# Nanobody substitutions against a DUF982 protein

The target is a DUF982 domain-containing protein from the Rhizobium/Agrobacterium group. Its site combines hydrophobic helical surfaces with acidic residues in and around a loop.

Target sequence: MQTPWTKPVVVAVGEPPVETTVATTQGASWALIEDWPIEEGPALLRALAMCTGVLERKNKPDEARSAFVEAAREAGVLVSA

Starting nanobody: DVQLVESGGGLVQPGGSLRLSCVASGFSIRGRVMGWVRQAPGKGLEWVSYIIKNVLIRYADSVEGRFAISRDNAKNTLYLQMNRLKPEDTAVYYCAKEYTLNLGEPGKSMEIAGQGTQVTVSS

Folding the sequences together gives this model.
Amino acid sequence: MQTPWTKPVVVAVGEPPVETTVATTQGASWALIEDWPIEEGPALLRALAMCTGVLERKNKPDEARSAFVEAAREAGVLVSA
Amino acid sequence: DVQLVESGGGLVQPGGSLRLSCVASGFSIRGRVMGWVRQAPGKGLEWVSYIIKNVLIRYADSVEGRFAISRDNAKNTLYLQMNRLKPEDTAVYYCAKEYTLNLGEPGKSMEIAGQGTQVTVSS
Repeated sequence: MQTPWTKPVVVAVGEPPVETTVATTQGASWALIEDWPIEEGPALLRALAMCTGVLERKNKPDEARSAFVEAAREAGVLVSA
Repeated sequence: DVQLVESGGGLVQPGGSLRLSCVASGFSIRGRVMGWVRQAPGKGLEWVSYIIKNVLIRYADSVEGRFAISRDNAKNTLYLQMNRLKPEDTAVYYCAKEYTLNLGEPGKSMEIAGQGTQVTVSS
């Protein structure tokens, strides 16, 4: 069961970039895979690993949120956290 | 129009190596989780590996340390380097794509679309 994050994150992703509100770990996973402007990076790796761990019930949702914010900074797409 | 064309299989002795390729057409692999599944004679499909972007890679326990998945998004091609092959690796190998809807269970949502490539490991 997927718990919404207590505070959503807004990123500008896609082609052309569109402000997208991300409120769940599944939503973050979709953005990281489908719409992310870079294909590698340490923050991207950590975010994918943390999101997968939440979906497998091994990590807490706020850990995935924190990693997602770092990945968004790395990719230059963070609008608000 | 979606096609996945696997190649690179063959007959090898135990301990040998093969490199499989999968060329995709009709879609871009860039926005997808890609992976490999295999089917031994008389068995069901067994998940082998997946790769997310160019950064997150997972393997089945039976092949970890021996196989290496990679992708080339510019060539729309997925690869599987298979080393130290064992008779138990004998199977038809298929590349697969996943809808990006459920990362927690990647083996359950992976789809094959090609004919596969036969790998036979025998003395």

All structures and outcomes here come from computational predictions of the interface, with nothing measured. Numbering runs sequentially along each chain rather than following an antibody scheme. Each candidate is compared with its parent sequence, the best design so far.

## I52L

Binder I52 rests against target I33 and L48. With I52L, predicted binding deteriorates sharply. No reliable pose emerges, but since leucine is similar in size and hydrophobicity, shape probably matters here.

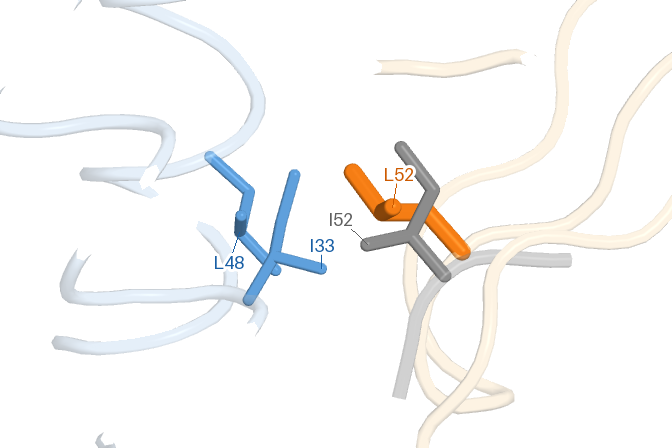
I52L beside target I33 and L48, with the old side chain gray, the new one orange and target residues blue. In every panel, a dashed line is a polar contact in that particular model; the text counts only contacts that most of the models share.

## K53G

Binder K53 lies against target I33 and E39, hydrogen-bonding to the former's backbone and forming a salt bridge with the latter. With glycine here, the modelled complex is far less stable. Its pose is uncertain, plausibly because glycine can supply none of those side-chain interactions.

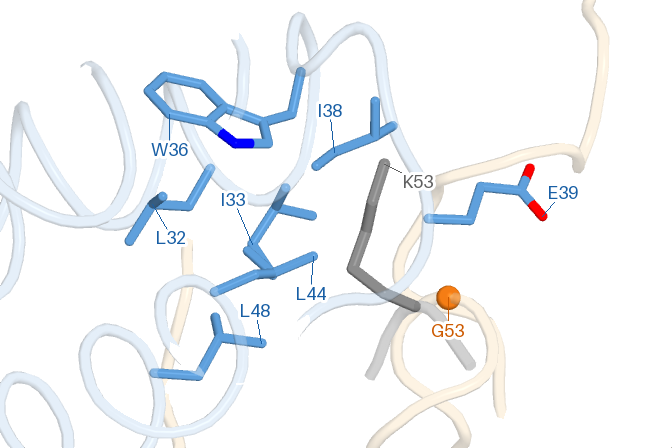
K53G among target residues including I33, E39 and L44.

## N54D and L103M

Binder N54 shares a backbone hydrogen bond with target E39, while binder L103 grazes target T52 and L55. Given N54D and L103M, the candidate is expected to fall far short of the parent sequence. It finds no convincing pose. Aspartate may be repelled by the acidic loop, though methionine could share the blame.

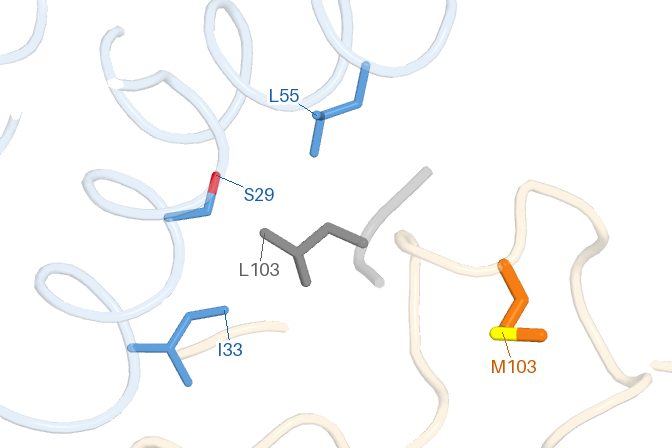
L103M, with the variant overlaid on the earlier pose, near target S29, I33 and L55.

## G31R

Binder G31 only brushes target I33 and E34. With G31R, predicted affinity rises, and the substitution is carried forward. Arginine hydrogen-bonds to the backbone of target E34 and forms a salt bridge with D35, apparently exploiting an acidic patch beyond glycine's reach.

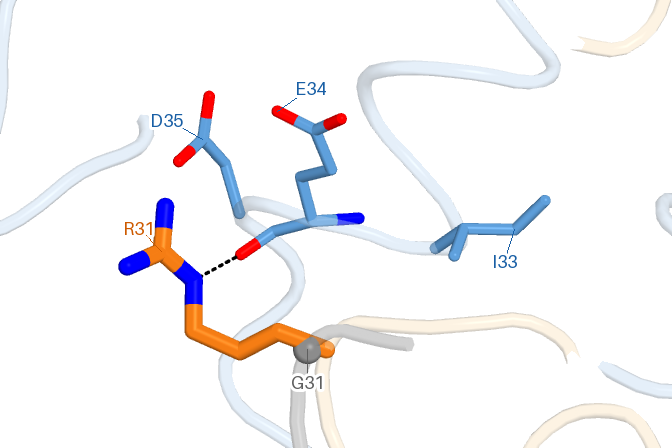
G31R beside target I33, E34 and D35.

## V55N and G104H

Binder V55 nestles against target E40, L44 and L45, and binder G104 skims target L55 and E56. The V55N/G104H candidate is predicted to bind much worse and cannot be placed reliably. A polar amide may suit the leucines poorly, or histidine may crowd a spot that accommodates glycine.

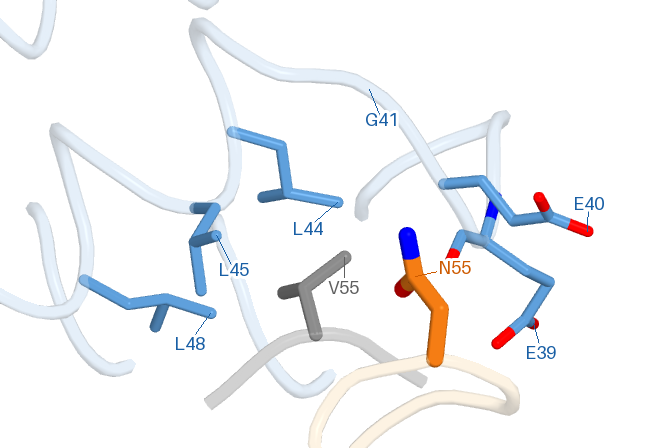
V55N near target E40, L44 and L45.

## L56N

Binder L56 leans on target L45 and L48. L56N reduces computed engagement with the target. Asparagine makes only glancing contact with target L48, A49 and T52, suggesting that this helix needs hydrophobic cover.

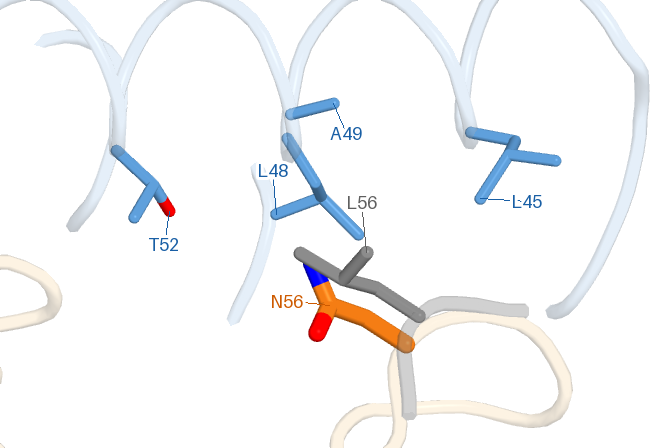
L56N facing target L45, L48, A49 and T52.

## S109N

Binder S109 has no persistent target contact. After S109N, predicted binding is essentially unchanged, so serine stays. Asparagine finds no steady partner either, which probably explains the indifference.

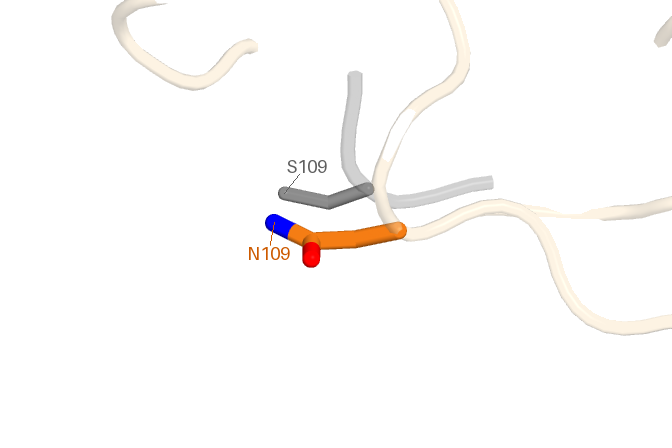
S109N, with no target residue close enough to draw.

## R30K and V55T

Binder R30 forms a salt bridge with target E39, and binder V55 meets target E40, L44 and L45. With R30K and V55T, the modelled complex is about as stable as before, and neither is kept.

Lysine loses the bridge and threonine loses L45, while binder L101 and L103 gain packing against target S29 and T52, respectively. These changes may offset one another, helped by threonine's valine-like shape.

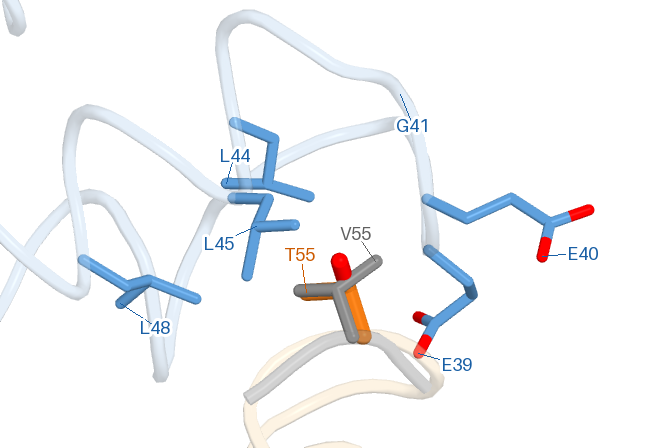
V55T near target E40, L44 and L45.

## R58K and L103F

Binder R58 pairs with the charge of target E56, while binder L103 scarcely reaches target L55. Given R58K and L103F, the candidate is expected to roughly equal the parent sequence, which stands. The salt bridge disappears and phenylalanine settles against L55, so either the effects cancel or both are small.

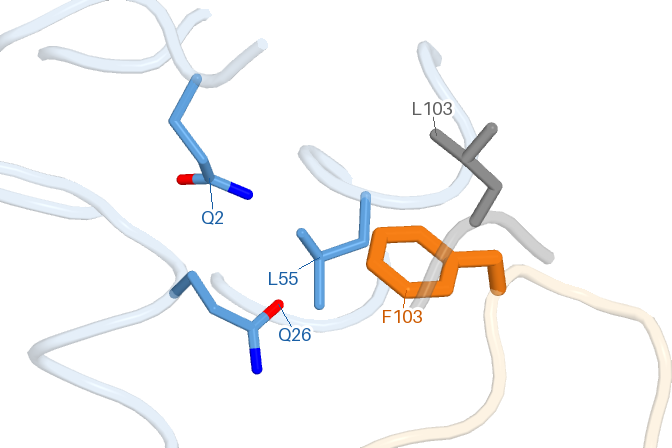
L103F, with the old binder overlaid on the new pose, near target Q2, Q26 and L55.

## L101M

The backbone of binder L101 hydrogen-bonds to target Q26. With L101M, predicted affinity stays about where it was, and leucine is retained. Methionine preserves the bond and contacts target W30, but binder K53 loses packing against target I33, perhaps cancelling any benefit.

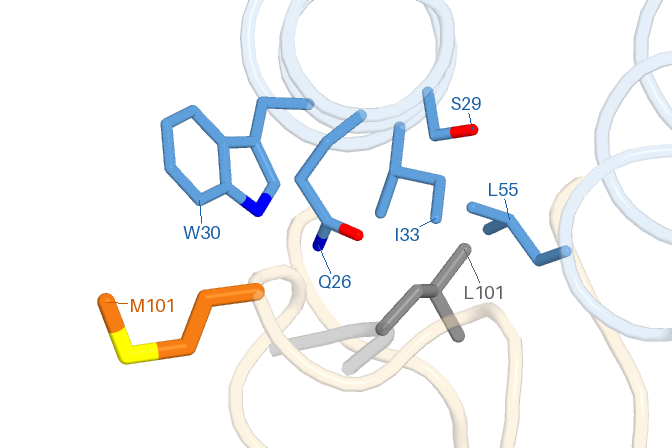
L101M near target Q26, W30 and I33.

## V55I and L101V

Binder V55 sits against target E40, L44 and L45, and binder L101 has its backbone bond to target Q26. The V55I/L101V candidate is predicted to bind worse.

Those contacts survive, while isoleucine adds target L48 and valine adds target S29, W30 and I33. The contacts do not explain the decline, and neither substitution can be singled out.

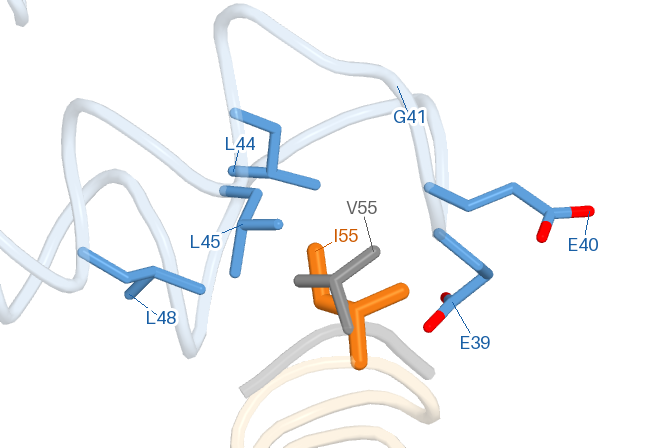
V55I near target E40, L44, L45 and L48.

## R31Y and V55E

Binder R31 engages target E34 and D35, while binder V55 touches target E40, L44 and L45. Together, R31Y and V55E greatly reduce computed engagement, leaving no dependable pose. Both could contribute: tyrosine removes a complementary charge, and glutamate would put a negative one beside E40 and the leucines.

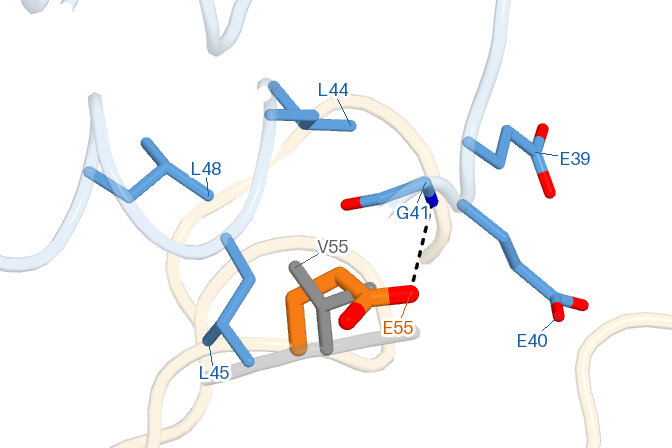
V55E near target E39, E40, L44 and L45.

## L56F

Binder L56 covers target L45 and L48. With L56F, predicted binding improves, and this candidate becomes the parent sequence. The ring keeps both contacts and extends to target A49 and T52. Broader hydrophobic coverage is the likely reason, consistent with asparagine's poorer showing.

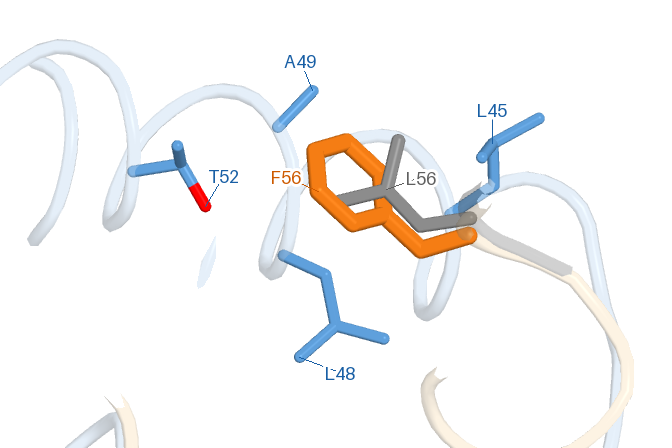
L56F facing target L45, L48, A49 and T52.

## R31N

Binder R31 now forms salt bridges with target E34 and D35, also lying against E34 and bonding to its backbone. With R31N, the modelled complex is less stable.

Asparagine keeps only the packing, pointing to a need for charge and reach. Nearby contacts also shift: binder N54 packing moves from target E39 to E40, binder K53 leaves target L44, and binder R71 loses its bridge to target E39.

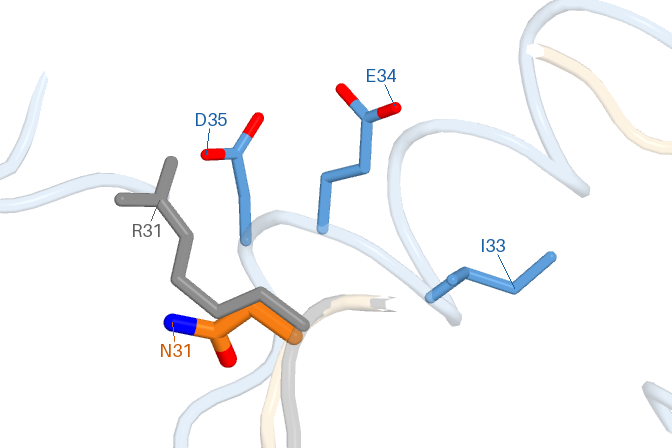
R31N beside target I33, E34 and D35.

## I52L alongside R31 and F56

Binder I52 still contacts target I33 and L48. Given I52L in this background, the candidate is expected to fall short of the parent sequence. Leucine retains only L48, while binder R71 loses target E39 and binder L101 loses target T52. Moving the side chain's branch point may disturb how the binder seats.

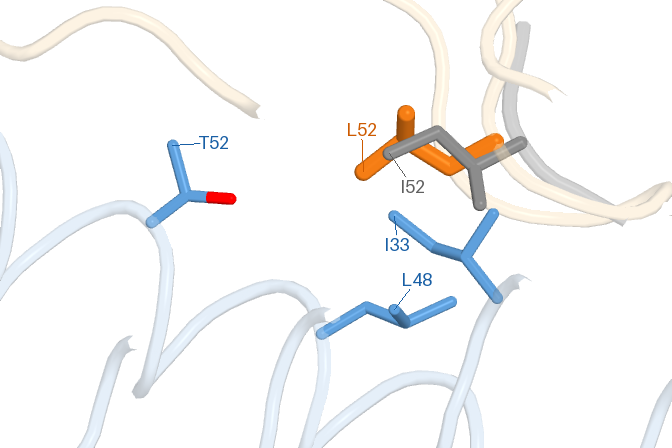
I52L near target I33, L48 and T52.

## I52V and N102G

Binder I52 spans target I33 and L48, whereas binder N102 makes no lasting contact. With I52V and N102G, predicted affinity rises, and both are carried forward.

Valine contacts only L48 and glycine has no steady partner, but binder L101 gains target S29, I33 and C51. Valine keeps isoleucine's β-branching, which may matter more than touching I33, and glycine may let its loop settle closer. Their contributions cannot be separated.

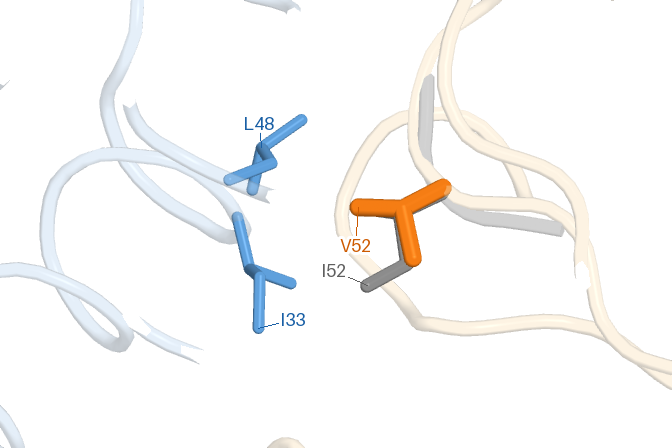
I52V beside target I33 and L48.

## R31E

Binder R31 holds target E34 and D35 through salt bridges, with packing and a backbone hydrogen bond at E34. R31E sharply reduces computed engagement. Glutamate merely grazes target I33 and E34, and binder L101 loses target C51. Charge repulsion probably explains why this costs more than asparagine.

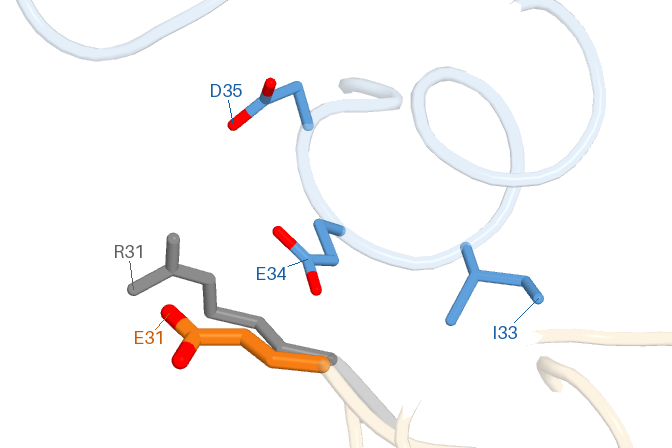
R31E beside target I33, E34 and D35.

## G31R, I52V, L56F and N102G together

The best design carries these four substitutions and is predicted to bind far better than the starting nanobody, although its interface is modelled with only moderate confidence.

Final sequence: DVQLVESGGGLVQPGGSLRLSCVASGFSIRRRVMGWVRQAPGKGLEWVSYIVKNVFIRYADSVEGRFAISRDNAKNTLYLQMNRLKPEDTAVYYCAKEYTLGLGEPGKSMEIAGQGTQVTVSS

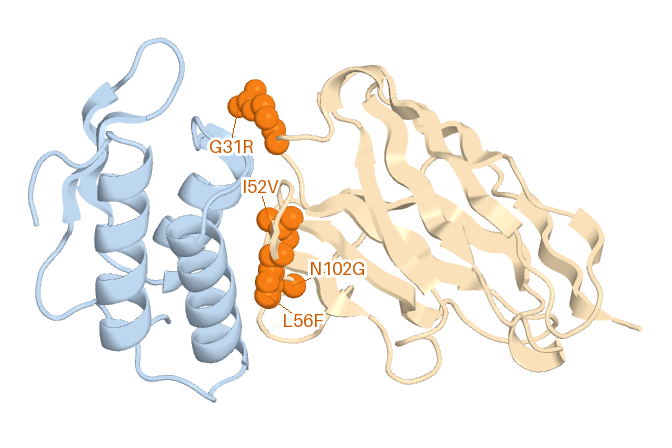
The final complex, with the target pale blue, the binder pale orange and side chains that differ from the start as orange spheres.

## What this target wants

The predictions favor positive charge facing the acidic patch: binder R31 at target E34 and D35, and binder K53 at target E39. Binder R30, R32 and R71 add salt bridges there, and binder N54 contributes a backbone hydrogen bond.

Against the helices, they favor a large hydrophobic residue such as phenylalanine at binder position 56, a β-branched one at 52 and a compact one such as valine at 55. Binder L101 packs broadly in the design combining V52 and G102.

They disfavor glycine, asparagine and glutamate at binder position 31, leucine at 52, glycine at 53 and asparagine at 56. Aspartate at 54 and asparagine, glutamate or isoleucine at 55 also look risky, though each appears only alongside another substitution.